The target is a Macro domain-containing protein from Gammaproteobacteria.

Target sequence: MLDVIHDDIFSTEVDAIVNPANVSLLRGGGLCGVIHKRAGIELENECKTIGRQEYGDVVITPSFGLSNCKHIIHACGPRWLDGKRGEVEQLELVHQNIMHIAYDNGLTSIAIPAISTGIYRFPVDQAAQIAITAIARQQQTKPIHVYFVLNELDKFNVYQAYKNQISVNCL

Starting binder sequence: QFILKNFNGKTGYGVRLAVRQAKRLLERGKISEEEYRELVREIEQKAAELSPEMLEVFREALAER

All structures and outcomes described here are computed predictions, and none has been tested by experiment.

## Step 1: Positions 13, 20 and 21

The starting binder, our first reference, receives Tyr13→Asp/Arg20→Glu/Gln21→Ser in its first helix. Tyr13 lies against target Val58, Asn97, His100 and Ile101 and hydrogen-bonds to the Val58 backbone. Arg20 forms a salt bridge with target Asp57, and Gln21 bonds to the backbone of target Ile50 and Arg52.

Computed binding goes down sharply, and no reliable pose emerges. Losing a ring while adding negative charges near target Asp57 and Asp104 is a plausible cause, although the mutations cannot be judged separately.

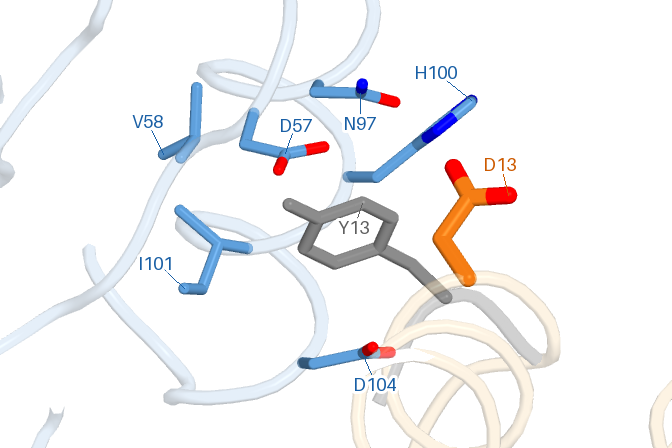
Tyr13→Asp overlaid on the reference pose near target Val58, His100 and Ile101, with the old side chain gray, the new one orange and target residues blue. Here and below, any dashes link polar atoms that lie close in one sampled model; some don't hold up in repeat predictions, and the text doesn't count them.

## Step 2: Position 24

Arg24→Tyr replaces a binder arginine that rests against target Glu54 and forms salt bridges with both Glu54 and Asp57. The mutation is predicted to be severely damaging, leaving the binder's placement uncertain. Neutral tyrosine cannot form these salt bridges, which suggests that this acidic patch needs a positive partner.

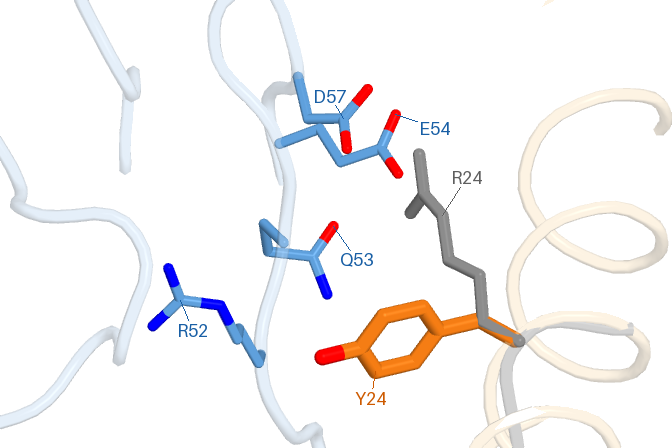
Arg24→Tyr overlaid on the reference pose, beside target Glu54 and Asp57.

## Step 3: Positions 2 and 20

Phe2→Ile/Arg20→Pro alters the binder's N-terminal loop, where Phe2 touches target Ile50 and Val59, and its helix, where Arg20 pairs with target Asp57. Computed binding falls steeply, and the complex cannot be modelled with confidence. Proline lacks the amide hydrogen that helical bonding requires, so a distorted helix is a likely reason, though Ile2 may contribute.

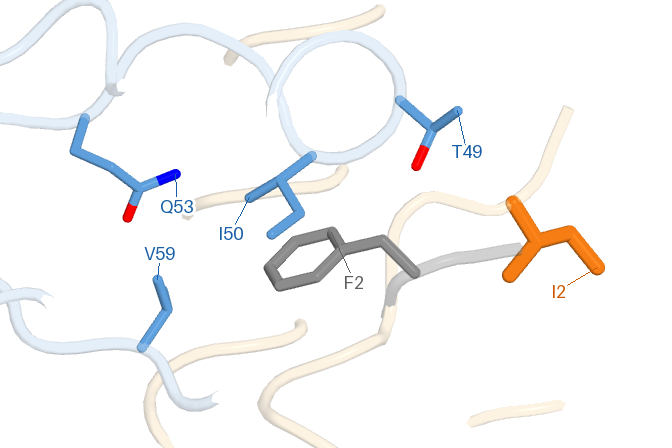
Phe2→Ile superimposed on the reference pose, near target Ile50 and Val59.

## Step 4: Position 13

Tyr13→Ala removes the ring that contacts target Val58, Asn97, His100 and Ile101, along with its hydrogen-bonding hydroxyl. This alone is predicted to be highly damaging, and no dependable pose remains. Tyr13 appears to be an anchor, filling space and satisfying a target backbone group in a way that a methyl group cannot.

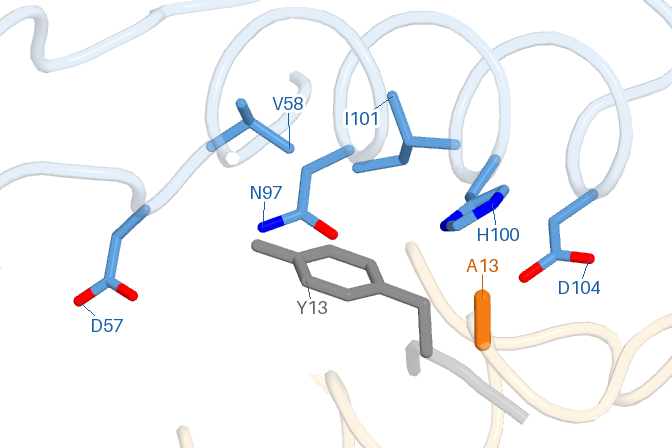
Tyr13→Ala among target Val58, Asn97, His100 and Ile101.

## Step 5: Position 17

Leu17→His changes a helix residue that only grazes target Gln53, Val58 and Val59. Computed binding goes up greatly, and the variant becomes the reference.

His17 hydrogen-bonds to target Gln53, so a polar ring probably suits this spot better than a loosely fitting leucine. The salt bridge between binder Arg20 and target Asp57 disappears, suggesting that it is dispensable.

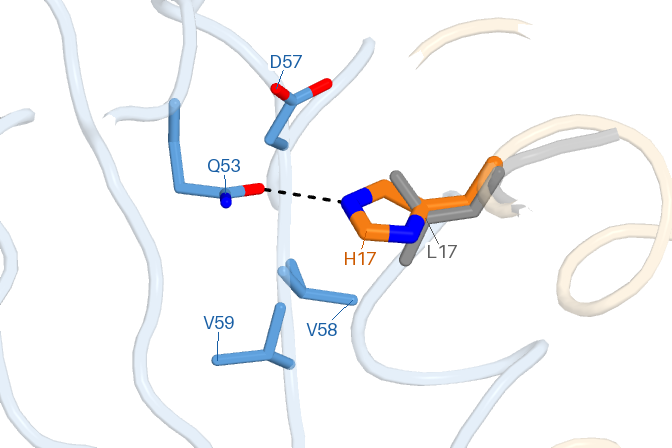
Leu17→His beside target Gln53, Asp57, Val58 and Val59.

## Step 6: Positions 2, 8 and 17

The next variant is Phe2→Ile/Asn8→Tyr/His17→Gln. In the reference, Phe2 meets target Ile50 and Val59, Asn8 touches target Asp104 and bonds to Asn105, and His17 bonds to target Gln53.

The set is predicted to be damaging and is dropped. Ile2 contacts target Thr49 and Ile50, Gln17 bonds to target Asp57, and Tyr8 has no lasting partner, while binder Phe7 settles against target Asp104 and Asn105. The new contacts apparently fail to repay the lost ones.

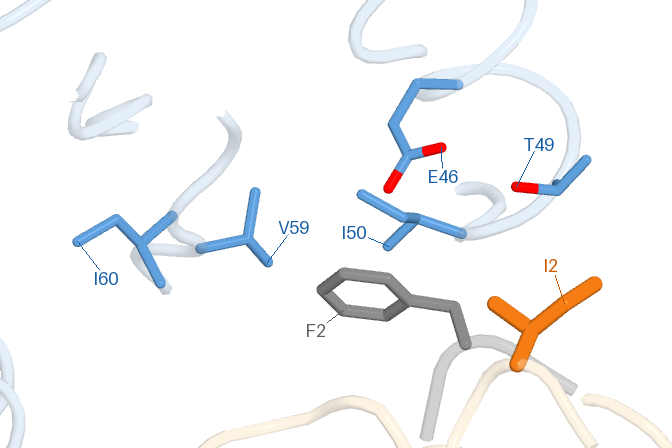
Phe2→Ile with target Thr49, Ile50 and Val59.

## Step 7: Positions 10 and 21

In Lys10→Ser/Gln21→Ile, the outgoing lysine bonds through its backbone to target Asp104, and the glutamine bonds to the backbone of target Ile50 and Arg52. The pair is predicted to be advantageous and is carried forward.

Ser10 keeps the backbone bond, and Ile21 makes a hydrophobic contact with target Ile50. The pose shifts: the backbones of binder Tyr13 and Gly14 now bond to target Asp104, His17 leans on target Asp57, and Asn8 releases target Asn105. Nonpolar packing and a closer hold on Asp104 may explain the gain, but neither mutation can claim it alone.

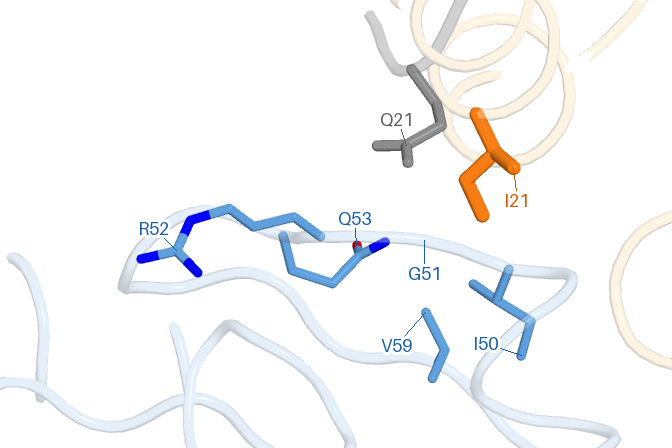
Gln21→Ile next to target Ile50, Arg52 and Val59.

## Step 8: Position 21

Ile21→Trp puts a large aromatic side chain where isoleucine meets target Ile50. Computed binding goes down drastically, and the binder has no well-defined position. The indole is probably too bulky for the space between the helix and the target.

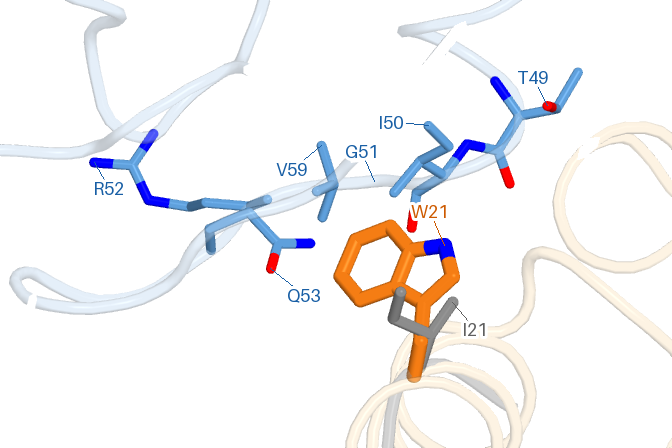
Ile21→Trp overlaid on the reference pose, near target Ile50, Gly51 and Arg52.

## Step 9: Positions 2 and 17

Phe2→Ile/His17→Gln is applied to the shifted reference. Here Phe2 touches target Ile60 and bonds through its backbone to target Glu46, while His17 engages target Gln53 and Asp57.

Computed binding goes down. Ile2 makes no persistent contact, and Gln17 retains the Gln53 hydrogen bond but no longer rests against Asp57. Histidine may thus offer useful ring packing as well as a bond, although the loss at position 2 could equally be responsible.

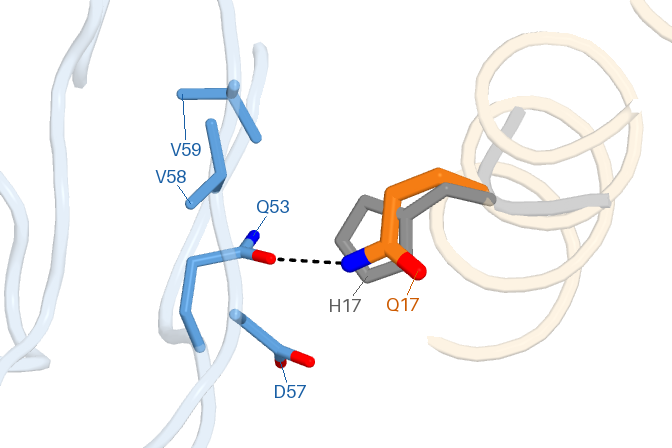
His17→Gln beside target Gln53 and Asp57.

## Step 10: Positions 2 and 24

Phe2→Val/Arg24→Lys exchanges the loop residue at target Glu46 and Ile60 and the arginine that bridges target Glu54 and Asp57. Together the mutations are predicted to be damaging.

Val2 finds no stable partner, and Lys24 pairs only with Glu54. Arginine's broad guanidinium group seems better able to span two carboxylates than lysine's amine, but its share of the outcome is not isolated.

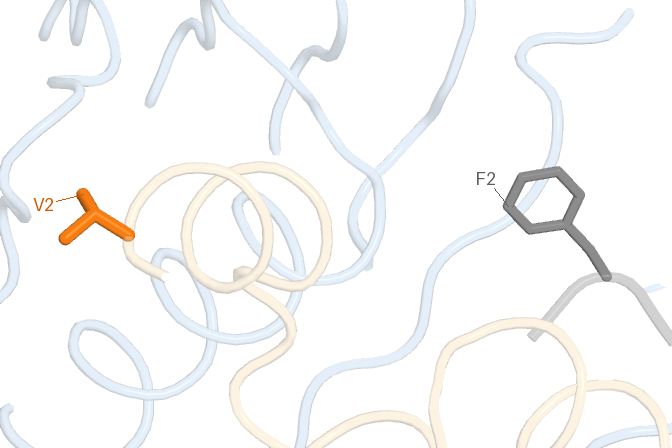
Phe2→Val with the reference binder laid onto the new pose, and no target residue near enough to draw.

## Step 11: Positions 8 and 21

Asn8→Ser/Ile21→Tyr involves a loop residue that shares a backbone-to-backbone hydrogen bond with target Asp104, and the helix residue against target Ile50. A large fall in computed binding follows.

Ser8 and Tyr21 bond to the backbones of Asp104 and Ile50, respectively. However, the pose moves, so that binder Tyr13 and Gly14 lose their bonds to Asp104, and binder Arg28 its bond to the target Arg52 backbone. As with tryptophan, a bulky ring at position 21 may displace the helix.

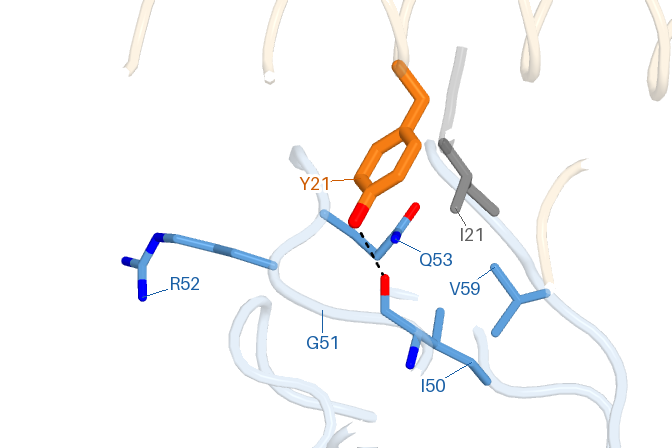
Ile21→Tyr near target Ile50, Gly51 and Arg52.

## Step 12: Positions 3, 13 and 25

Ile3→Tyr/Tyr13→His/Leu25→Gln spans three different environments. Ile3 has no regular target contact, Leu25 brushes target Thr49 and Ile50, and Tyr13 occupies its site between target Val58 and His100.

The combination is predicted to be strongly damaging and yields no trustworthy pose. Given the alanine result, His13 is the main suspect: although aromatic, it is shorter and more polar than tyrosine and may not reach the Val58 backbone.

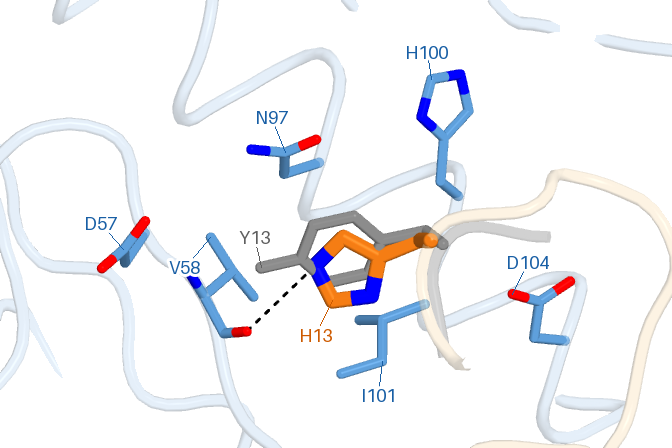
Tyr13→His among target Val58, Asn97, His100 and Ile101.

## Step 13: Positions 2 and 25

Phe2→Asn/Leu25→Ile replaces the ring beside target Ile60 with a small amide and reshapes a side chain that skims target Thr49 and Ile50. Computed binding drops markedly.

Ile25 remains peripheral. Asn2 touches target Ile50 in place of Glu46 and Ile60, and the binder's Tyr13 backbone loses its bond to target Asp104. Poorer nonpolar packing by the loop may contribute, but the contacts do not fully explain so large a drop.

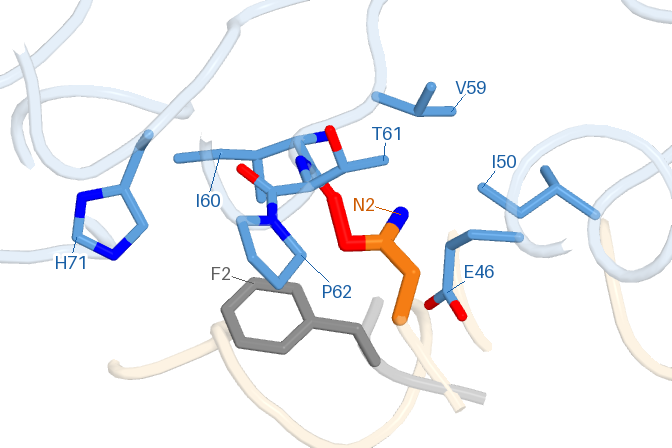
Phe2→Asn with target Glu46, Ile50 and Ile60.

## Step 14: Positions 1, 3 and 13

In Gln1→Phe/Ile3→Met/Tyr13→Lys, Gln1 starts with only faint contact to target Glu46 and Thr49, Ile3 has none that lasts, and Tyr13 sits against target Val58, Asn97, His100 and Ile101.

These mutations are predicted to be very damaging, with no convincing pose. Flexible, charged lysine is presumably a poor substitute for the flat tyrosine ring, in keeping with the other replacements at position 13.

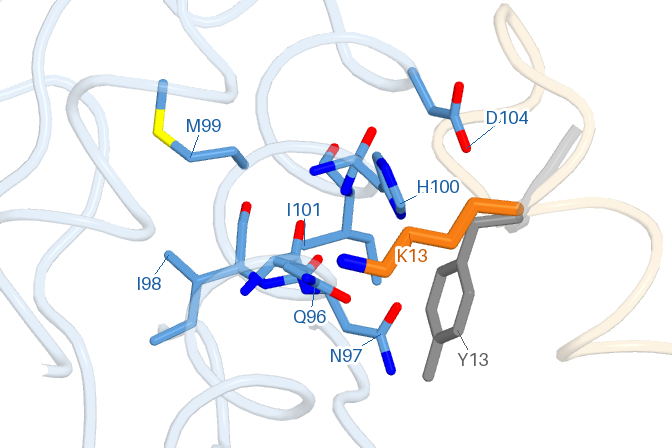
Tyr13→Lys superimposed on the reference pose, near target Asn97, His100 and Ile101.

## Step 15: Positions 2, 6 and 7

Phe2→Pro/Asn6→Gln/Phe7→Val lies wholly in the binder's loop. Phe2 contacts target Glu46 and Ile60, whereas Asn6 only brushes target Asn105, and Phe7 skims target Asp104 and Asn105.

Computed binding goes up substantially, making this the new reference. Pro2 nestles against target Glu46, Thr49 and Ile50. Gln6 lies along target Val59 and hydrogen-bonds to the Ile60 backbone, while Val7 has no steady partner. Binder Asn8 regains its bond to Asn105, although the Tyr13 backbone loses its bond to Asp104.

Proline may stiffen the loop while supplying a nonpolar surface, and glutamine's extra methylene may help it reach the target strand. The credit belongs to the set as a whole.

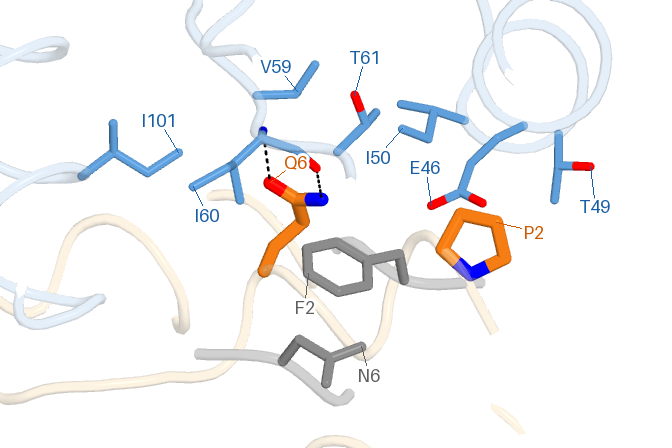
Phe2→Pro/Asn6→Gln with target Glu46, Thr49, Ile50, Val59 and Ile60.

## Step 16: Positions 6, 25 and 28

Gln6→Asp/Leu25→Ala/Arg28→Ala shortens three side chains. Gln6 engages target Val59 and Ile60, Leu25 lightly touches target Thr49 and Ile50, and Arg28 lies against target Arg52 and bonds to its backbone.

The change is predicted to be severely damaging, and the binder can no longer be placed reliably. Contacts are probably lost in both loop and helix, since aspartate's side chain cannot normally donate a hydrogen bond and alanine lacks arginine's reach.

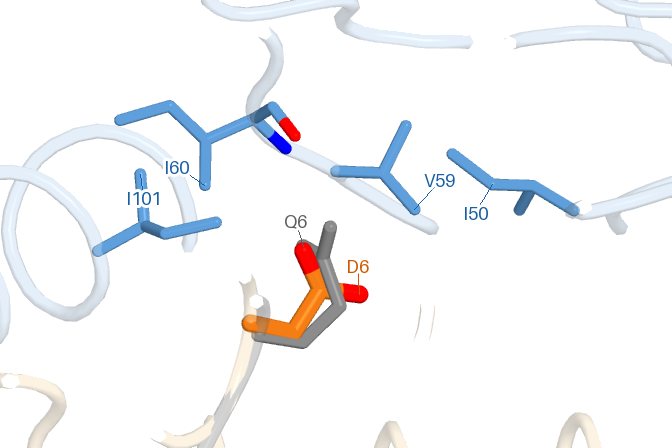
Gln6→Asp overlaid on the reference pose, near target Val59 and Ile60.

## Step 17: Positions 6 and 8

Gln6→Asn/Asn8→Tyr alters the loop residues that hydrogen-bond to the target Ile60 backbone and to target Asn105. Computed binding goes down sharply, so the reference stands.

Asn6 touches Ile60 without bonding to it, and Tyr8 merely grazes target Asp104. A new bond from binder Gln1 to the target Thr49 backbone apparently cannot compensate. Both original amides may help secure the loop, though their effects are not separated here.

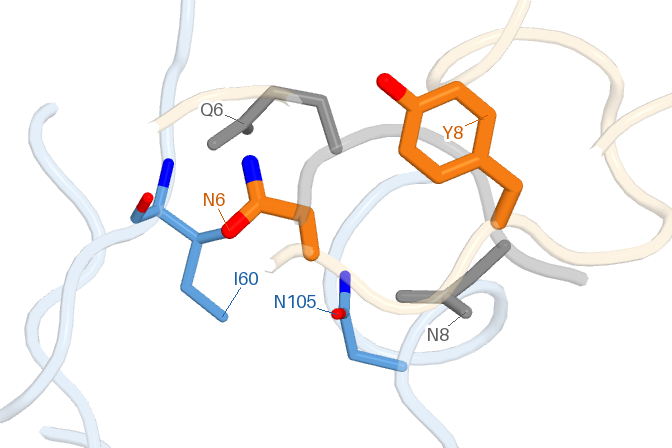
Gln6→Asn/Asn8→Tyr with the reference binder laid onto the new pose, beside target Ile60 and Asn105.

## What the target favors

The best design comes from step 15 and carries Phe2→Pro/Asn6→Gln/Phe7→Val/Lys10→Ser/Leu17→His/Gln21→Ile. Its interface is modelled with confidence, and its predicted binding is far better than that of the starting binder.

Final binder sequence: QPILKQVNGSTGYGVRHAVRIAKRLLERGKISEEEYRELVREIEQKAAELSPEMLEVFREALAER

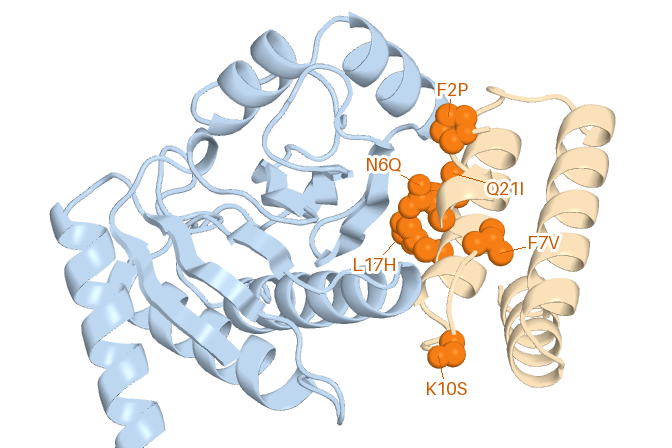
The final complex, with the target pale blue, the binder pale orange and side chains that differ from the start as orange spheres.

On the binder's helix, the predictions most clearly favor Tyr13, set against target Val58, Asn97, His100 and Ile101, and Arg24, spanning target Glu54 and Asp57. A single substitution at either causes a large loss of computed binding. Position 17 favors histidine, a polar ring that bonds to target Gln53. Position 21 suits a compact hydrophobic side chain against target Ile50, and Arg28 extends the interface to target Arg52.

In the binder's loop, where the evidence comes from combined mutations, the predictions favor Pro2 against the target helix bearing Thr49 and Ile50, Gln6 reaching the target Ile60 backbone, and Asn8 bonding to target Asn105. Binder Lys5 pairs with target Glu46, and the backbones of binder Gly9, Ser10, Thr11 and Gly14 gather around target Asp104.

The predictions argue against replacing Tyr13, removing the charge at position 24, or placing large aromatic rings at position 21. More tentatively, they disfavor proline within the helix, acidic residues facing the target's carboxylates, shorter side chains at position 6, tyrosine at position 8, and isoleucine, valine or asparagine at position 2.